Mutating a minibinder against the speract receptor SRCR domain

The target is the SRCR domain of the egg peptide speract receptor from Strongylocentrotus purpuratus.

Target sequence: IRLIHGRTENEGSVEIYHATRWGGVCDWWWHMENANVTCKQLGFPGARQFYRRAYFGAHVTTFWVYKMNCLGNETRLEDCYHRPYGRPWLCNAQWAAGVECL

Starting binder sequence: GRFSLSDDQEKLIKDEFEKFVKDNGLKVDPEDIEEYVDGIANIVVNSLNGEDVEEDVDLLAKAFKQAIPGFDDDTVDRLKKLRKKLRKKLQ

A model of the two together, with the target as the first chain:
């Protein structure tokens, strides 16, 4: 995973590497537990904040997954509950999920 | 804690959306139903958790208008009523 379009390296829109391409996460069910798992996977102590509605800009145009619903104790974002990877067709750039890490 | 939906509550949302599709004469592929239902369910859950969902409703309504033939402004108004009905039923 990676963060893009943040002001610093500890924040940005979340992208997953899947099928040889980077793609975003739709912010449906996006919440603080998701952000904590994301930030810990990246090597940060945890999350300061989660963001919805493309807080870091409507720049993510390809999405891999939605309904990402972490408990908060998972080691990787991919280990959380989520709909199967595919291309969610209803989600668009206005729903890019983001984080700010501690 | 954060409000979450049971399997029965998700089924209720699905059943109500399928009825909405029928009552409004909409043509929606069965393969697409899950994503429409999940979009509505997301808004209902966020509202039940105390969030202001008006922008989310507007974005979802715009997406439905673009994706579903015949989904006009009157249908958008009926979708907004459906979302409020679902929130009331699930509280």
């Amino acid at each position: 995973i990676r963060l893009i379009h943040g002001r610093t390296e500890n924040e940005g829109s979340v992208e997953i590497y899947h099928a040889t391409r980077w793609g975003g996460v739709c912010d449906w069910w996006w919440h603080m537990e998701n952000a904590n798992v994301t930030c810990k996977q990246l090597g940060f102590p945890g999350a300061r904040q989660f963001y919805r509605r493309a807080y870091f800009g409507a720049h993510v145009t390809t999405f891999w997954v939605y309904k990402m619903n972490c408990l908060g104790n998972e080691t990787r974002l991919e280990d959380c509950y989520h709909r199967p990877y595919g291309r969610p067709w209803l989600c668009n750039a206005q729903w890019a999920a983001g984080v700010e890490c501690l | 804690g954060r409000f979450s939906l049971s399997d029965d509550q998700e089924k209720l949302i699905k059943d109500e959306f399928e009825k909405f599709v029928k009552d409004n004469g909409l043509k929606v592929d069965p393969e697409d139903i899950e994503e429409y239902v999940d979009g509505i369910a997301n808004i209902v859950v966020n509202s039940l958790n105390g969030e202001d969902v008006e922008e989310d409703v507007d974005l979802l309504a715009k997406a439905f208008k673009q994706a579903i033939p015949g989904f006009d402004d009157d249908t958008v108004d009926r979708l907004k009523k459906l979302r409020k009905k679902l929130r009331k039923k699930l509280q």

All structures here are predicted, and every effect on binding is computed from the modelled interface rather than measured.

The first variant changes binder Phe64 to Tyr in helix 3, and computed binding stays about the same. Either ring rests against target Leu90. The added hydroxyl finds no partner on the target, which suggests that the ring alone supplies what is useful here. The starting design remains the parent, the best design so far and the one on which the next variant is built.

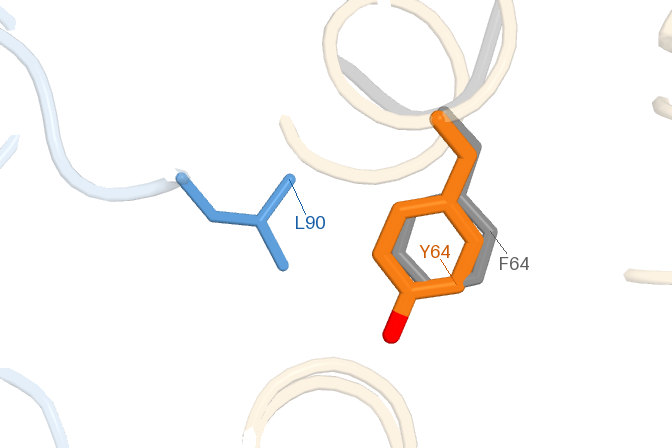
Binder Phe64 to Tyr beside target Leu90, with the old side chain in gray, the new one in orange and the target in blue. The close-ups each come from a single predicted structure, whose polar contacts are dashed; only those that persist from model to model count as bonds in the text.

Mutating binder Glu35 to Ala in helix 2 also leaves predicted binding essentially unchanged. The glutamate lies against target Trp28, Tyr66, Pro88, Trp89 and Leu90 and hydrogen bonds to Trp89 and the Leu90 backbone. Alanine touches only Trp89, while binder Leu60 gains contact with target Trp28. The lost hydrogen bonds may have done little more than repay the cost of stripping water from a carboxylate. The parent is kept.

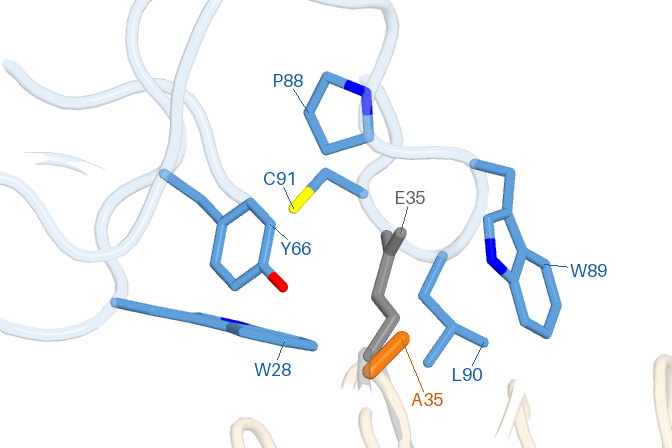
Binder Glu35 to Ala among target Trp28, Tyr66, Pro88, Trp89 and Leu90.

Two binder loop mutations, Arg2 to Ala and Glu51 to Gln, together make little difference to computed binding. Ala2 still touches target His31 and no longer puts a positive charge near target Arg52. Gln51 replaces a salt bridge to that arginine with a hydrogen bond. Relief of a repulsion may offset the weakening of an attraction, although neither is tested alone. Neither mutation is carried forward.

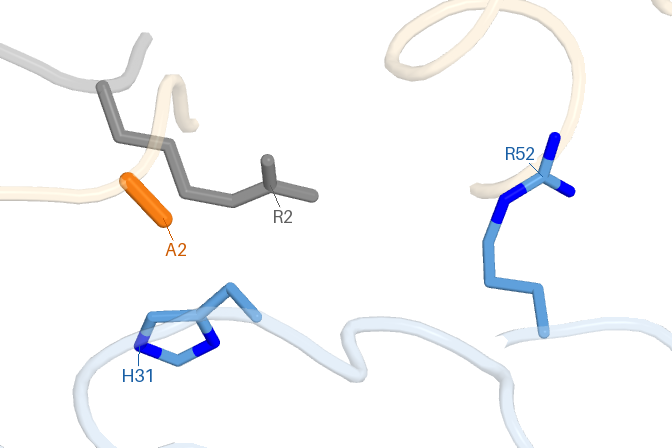
Binder Arg2 to Ala near target His31 and Arg52.

Combining binder Arg2 to Asp in the N-terminal loop with Leu59 to Phe in helix 3 is predicted to impair binding. Asp2 makes no lasting contact with the target, and Phe59 stays on target Trp95 while exchanging Gln94 for Asn92. Contacts appear elsewhere with target Arg52, Arg53 and Trp95, but binder Asn42 loses its hydrogen bond to the target Trp29 backbone, and binder Asp32 and Glu35 loosen their hold on target Trp89. Either mutation could be shifting helix 2, and both are dropped.

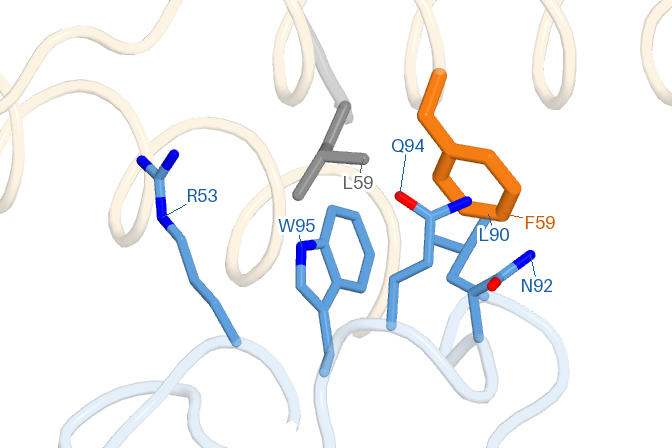
Binder Leu59 to Phe with target Arg53, Leu90, Asn92, Gln94 and Trp95.

With binder Asp38 to Val in helix 2, computed binding goes down. The aspartate forms salt bridges with target Lys67 and Arg83, hydrogen bonds to Tyr66 and touches Trp28. Valine offers only nonpolar contact, with target Trp29, Tyr66 and Lys67, and binder Leu5 now reaches Trp29 too. This basic patch appears to need a carboxylate more than extra hydrophobic surface, so Asp38 stays.

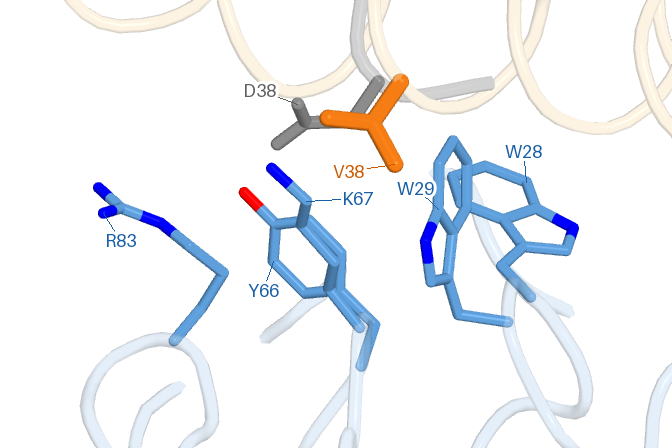
Binder Asp38 to Val among target Trp28, Trp29, Tyr66, Lys67 and Arg83.

Binder Asn46 to Asp, farther along helix 2, is predicted to impair binding. The asparagine only grazes target Arg52, whereas aspartate forms a salt bridge with it. However, the bridge from binder Glu55 to target Arg53 disappears, as does the packing of binder Glu35 on target Tyr66 and binder Tyr36 on target Leu90. The new charge pair seems to cost more elsewhere than it returns, and the variant is set aside.

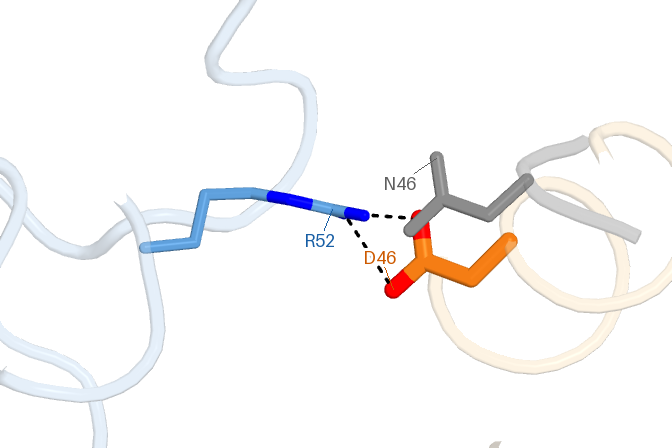
Binder Asn46 to Asp beside target Arg52.

With binder Arg2 to Tyr in the N-terminal loop, computed binding goes up sharply. Arginine touches target His31 but sits close to the like-charged Arg52. Tyrosine keeps the His31 contact, removes the charge and adds packing on target Trp29. That tryptophan also gains a hydrogen bond from binder Ser4 and contact with binder Val45. Since the earlier Ala2 and Asp2 variants remove the positive charge without a net benefit, the likelier source of the gain is the enclosure of Trp29. This variant becomes the parent.

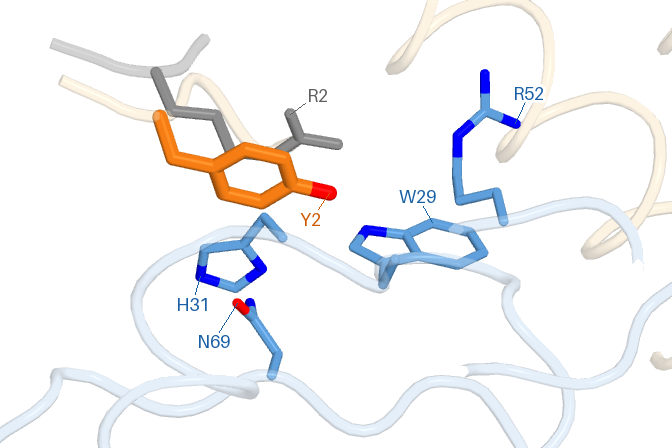
Binder Arg2 to Tyr with target Trp29, His31, Arg52 and Asn69.

Pairing binder Glu35 to Leu in helix 2 with Leu59 to Glu in helix 3 is predicted to impair binding. Leu35 keeps the glutamate's packing partners without its hydrogen bonds. In this parent, Leu59 lies against target Arg53, Gln94 and Trp95, but Glu59 keeps only Trp95, and binder Leu60 and Ala63 lose touch with that ring. A charge may be unwelcome in the nonpolar cluster around Trp95, though a cost from Leu35 cannot be excluded. The parent stands.

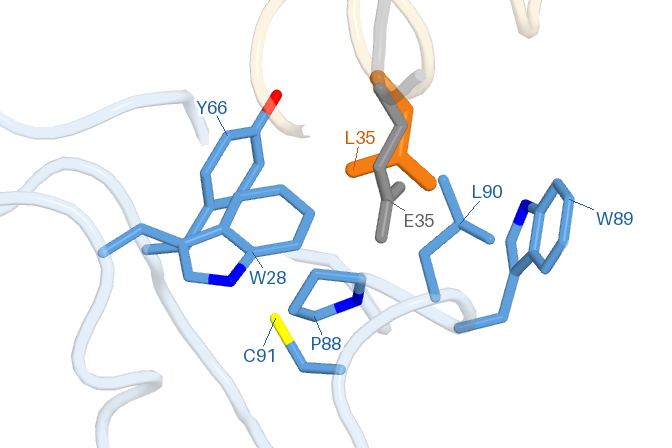
Binder Glu35 to Leu among target Trp28, Tyr66, Pro88, Trp89 and Leu90.

Changing binder Ser4 to Phe in the N-terminal loop sends computed binding down. The serine's hydrogen bond to target Trp29 gives way to ring packing on Trp29 and His31. Binder Tyr2 leaves Trp29 and hydrogen bonds to target Arg52, while binder Asp56 loses its salt bridge to that arginine. The two aromatic side chains probably compete for the same surface. Ser4 is retained.

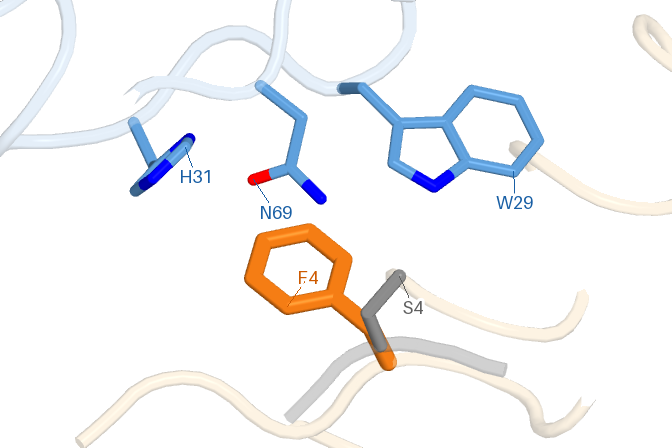
Binder Ser4 to Phe near target Trp29, His31 and Asn69.

Binder Glu51 to Arg, in the loop before helix 3, and Glu55 to Asn, within that helix, together leave computed binding about level. The glutamates' salt bridges to target Arg52 and Arg53 are lost. Arg51 instead hydrogen bonds to the target Trp30 backbone and lies against Phe50 and Arg52, despite the like charge, while Asn55 still touches Arg53. The new contacts may compensate, or these bridges may contribute little. The parent is unchanged.

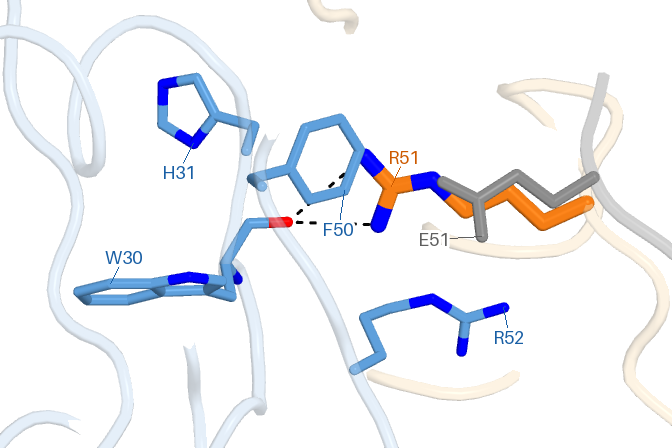
Binder Glu51 to Arg with target Trp30, His31, Phe50 and Arg52.

Two mutations in binder helix 2, Asp32 to Tyr and Glu35 to Val, are together predicted to improve binding. Tyr32 contacts target Trp89, as the aspartate did. Val35 gives up the glutamate's hydrogen bonds and its contact with target Pro88 and Trp89, but stays against Trp28, Tyr66 and Leu90. Uncharged side chains plausibly suit this largely nonpolar surface better than acids do, although neither mutation can be credited alone. Both pass into the new parent.

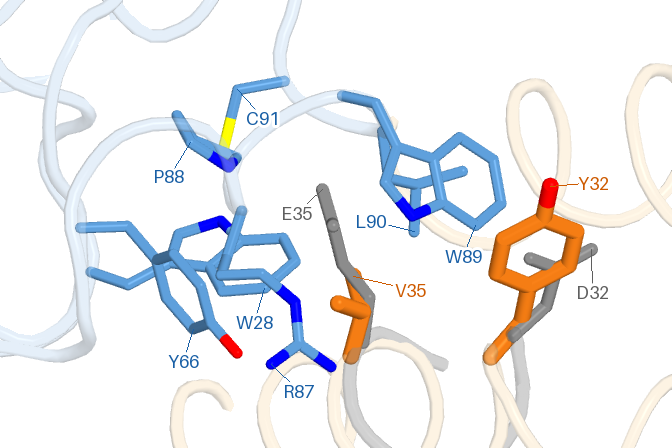
Binder Glu35 to Val and Asp32 to Tyr with target Trp28, Tyr66, Pro88, Trp89 and Leu90.

After binder Glu34 to Tyr in helix 2, computed binding goes down steeply. Tyrosine still leans on target Arg83 but cannot replace the glutamate's salt bridges to Arg83 and Arg87. Binder Ser4, Tyr32 and Val35 also lose contacts with target tryptophans, while binder Asp56 and Leu60 gain some. A negative charge facing these arginines appears important, and Glu34 stays.

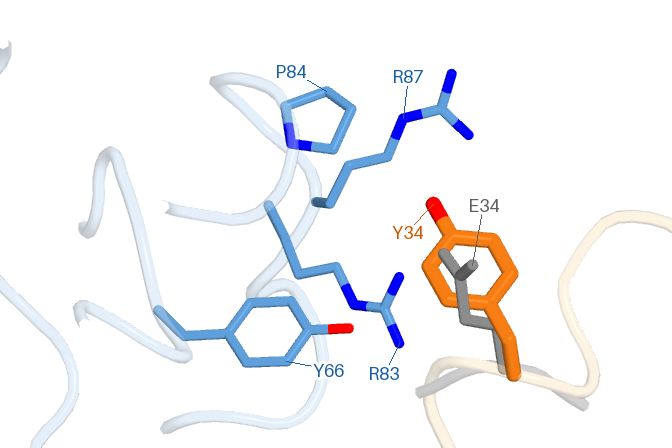
Binder Glu34 to Tyr near target Tyr66, Arg83, Pro84 and Arg87.

The variant with binder Tyr36 to Ile, also in helix 2, is predicted to impair binding. Tyrosine reaches target Trp89 and Leu90, whereas isoleucine has no persistent contact with the target. The shorter, branched side chain is hydrophobic but probably cannot span the gap. The parent keeps Tyr36.

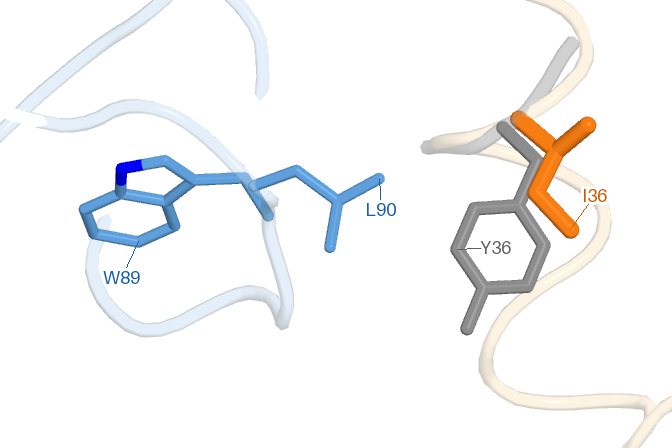
Binder Tyr36 to Ile beside target Trp89 and Leu90.

Mutating binder Ala41 to Met in helix 2 brings computed binding down. Both residues touch target Trp29, so the longer side chain adds no new partner, and the hydrogen bond from binder Ser4 to Trp29 is lost. Methionine may crowd a site that alanine already fills adequately. It is not adopted.

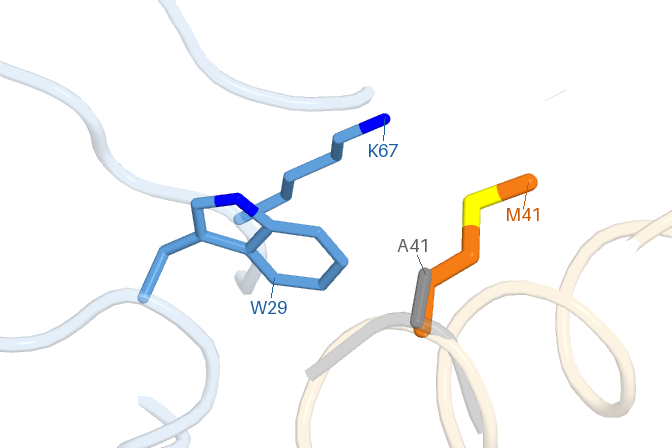
Binder Ala41 to Met near target Trp29 and Lys67.

Reverting binder Tyr2 to Arg in the N-terminal loop is predicted to impair binding severely. The tyrosine's packing on target Trp29 and His31 vanishes, and arginine settles on no target residue. Binder Ser4 and Val45 lose the Trp29 contacts that arrived with Tyr2, and binder Val35 parts from target Tyr66. This supports the inference that the tyrosine organizes its neighbors around Trp29, and it stays in the parent.

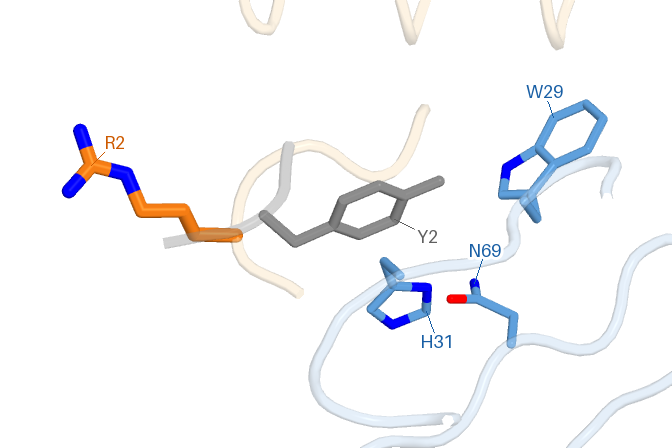
Binder Tyr2 to Arg with target Trp29, His31 and Asn69.

With binder Val45 to Glu in helix 2, computed binding goes down by a wide margin. Glutamate hydrogen bonds to target Trp29 in place of the valine's nonpolar contact. Binder Tyr2 comes away from target Trp29 and His31, and binder Ser4 loses its hydrogen bond. New packing by binder Asp38 and Leu60 does not make up the difference. The carboxylate seems to break up the cluster around Trp29, so Val45 is kept.

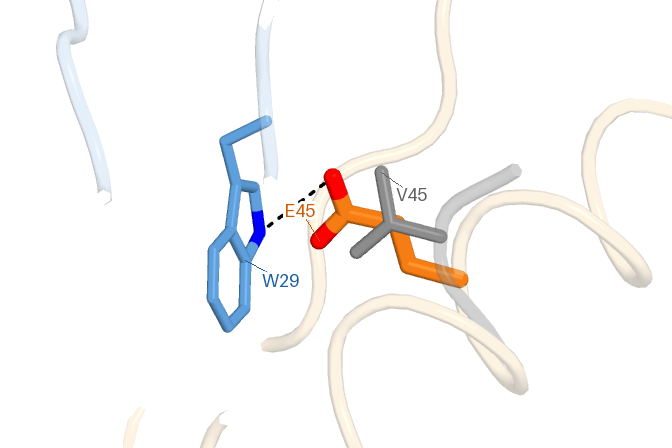
Binder Val45 to Glu beside target Trp29.

Binder Phe3 to Ile in the N-terminal loop, combined with Asn46 to Leu in helix 2, is predicted to improve binding. Neither residue at position 3 holds a stable contact with the target. Leu46 rests against target Arg52, which asparagine only brushed. Packing along the arginine may suit this site better than the salt bridge made earlier by Asp46, but Ile3 could also help in a way the contacts do not show. The double variant becomes the parent.

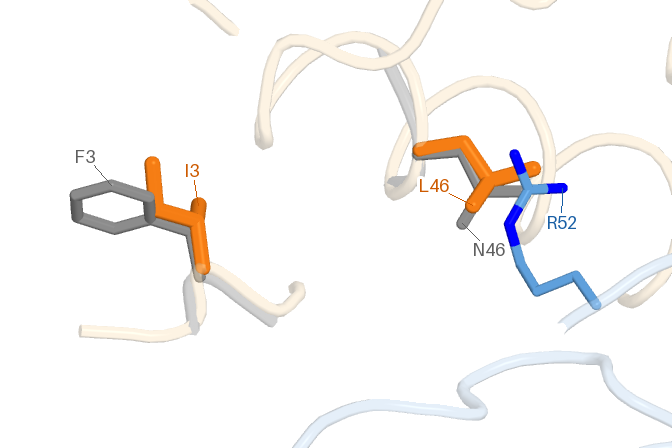
Binder Asn46 to Leu and Phe3 to Ile, with target Arg52.

On changing binder Ala63 to Gln in helix 3, computed binding goes down. Glutamine keeps the alanine's contacts with target Leu90 and Trp95 and adds hydrogen bonds to Asn92 and the Leu90 backbone, while binder Val35 gains contact with target Trp89. These contacts do not explain the decline, though burying a larger polar group may carry a cost. Ala63 is retained.

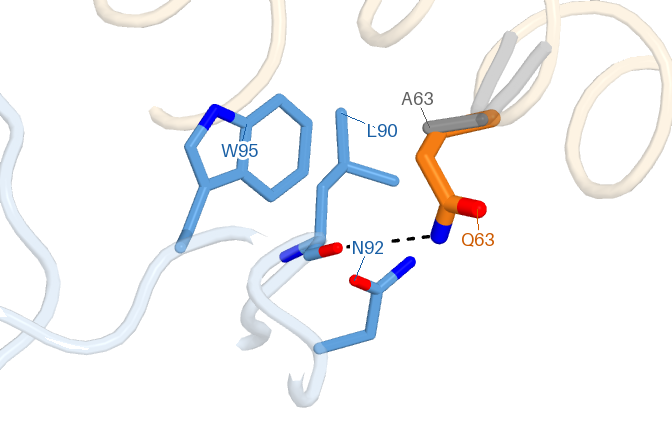
Binder Ala63 to Gln among target Leu90, Asn92 and Trp95.

The best design overall carries Arg2 to Tyr, Phe3 to Ile, Asp32 to Tyr, Glu35 to Val and Asn46 to Leu. It is predicted to bind far better than the starting design, and its interface is modelled with confidence.

Final binder sequence: GYISLSDDQEKLIKDEFEKFVKDNGLKVDPEYIEVYVDGIANIVVLSLNGEDVEEDVDLLAKAFKQAIPGFDDDTVDRLKKLRKKLRKKLQ

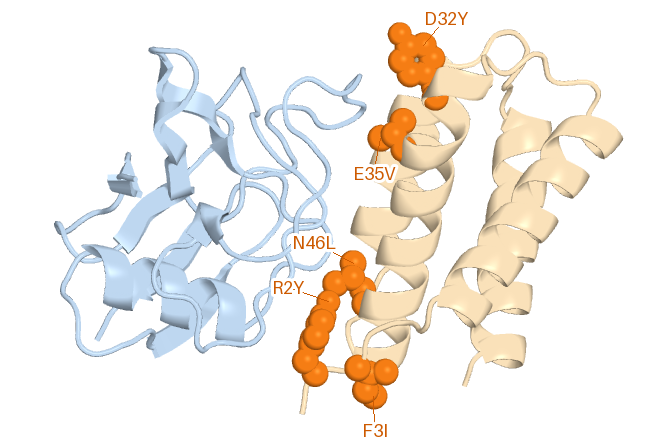
The whole final complex, with the target in pale blue, the binder in pale orange and the side chains that differ from the start as orange spheres.

The predictions favor, above all, a binder that fits closely around target Trp29. That means a tyrosine at binder position 2, supported by a small hydrogen-bonding Ser4, a compact Ala41 and a nonpolar Val45, with Asn42 bonding to the tryptophan's backbone. They also favor acids at binder positions 34 and 38, facing the basic patch of target Lys67, Arg83 and Arg87.

Elsewhere the preference is mostly for uncharged packing. Binder Tyr32 and Val35 are favored as a pair along the surface formed by target Trp28, Tyr66 and Pro88 to Leu90, and position 36 appears to need the reach of an aromatic ring. Binder Leu59, Leu60 and Ala63 give target Trp95 a nonpolar seat. Binder Leu46 against target Arg52 is favored in combination with Ile3, while binder positions 51, 55 and 64 tolerate the substitutions tried.

In the binder, the predictions argue against arginine at position 2, added bulk at 4, 41 or 63, an acid at 45 or 46, and loss of the acid at 34 or 38. A new hydrogen bond or salt bridge is not enough to raise computed binding to this target, particularly when existing packing is lost along the way.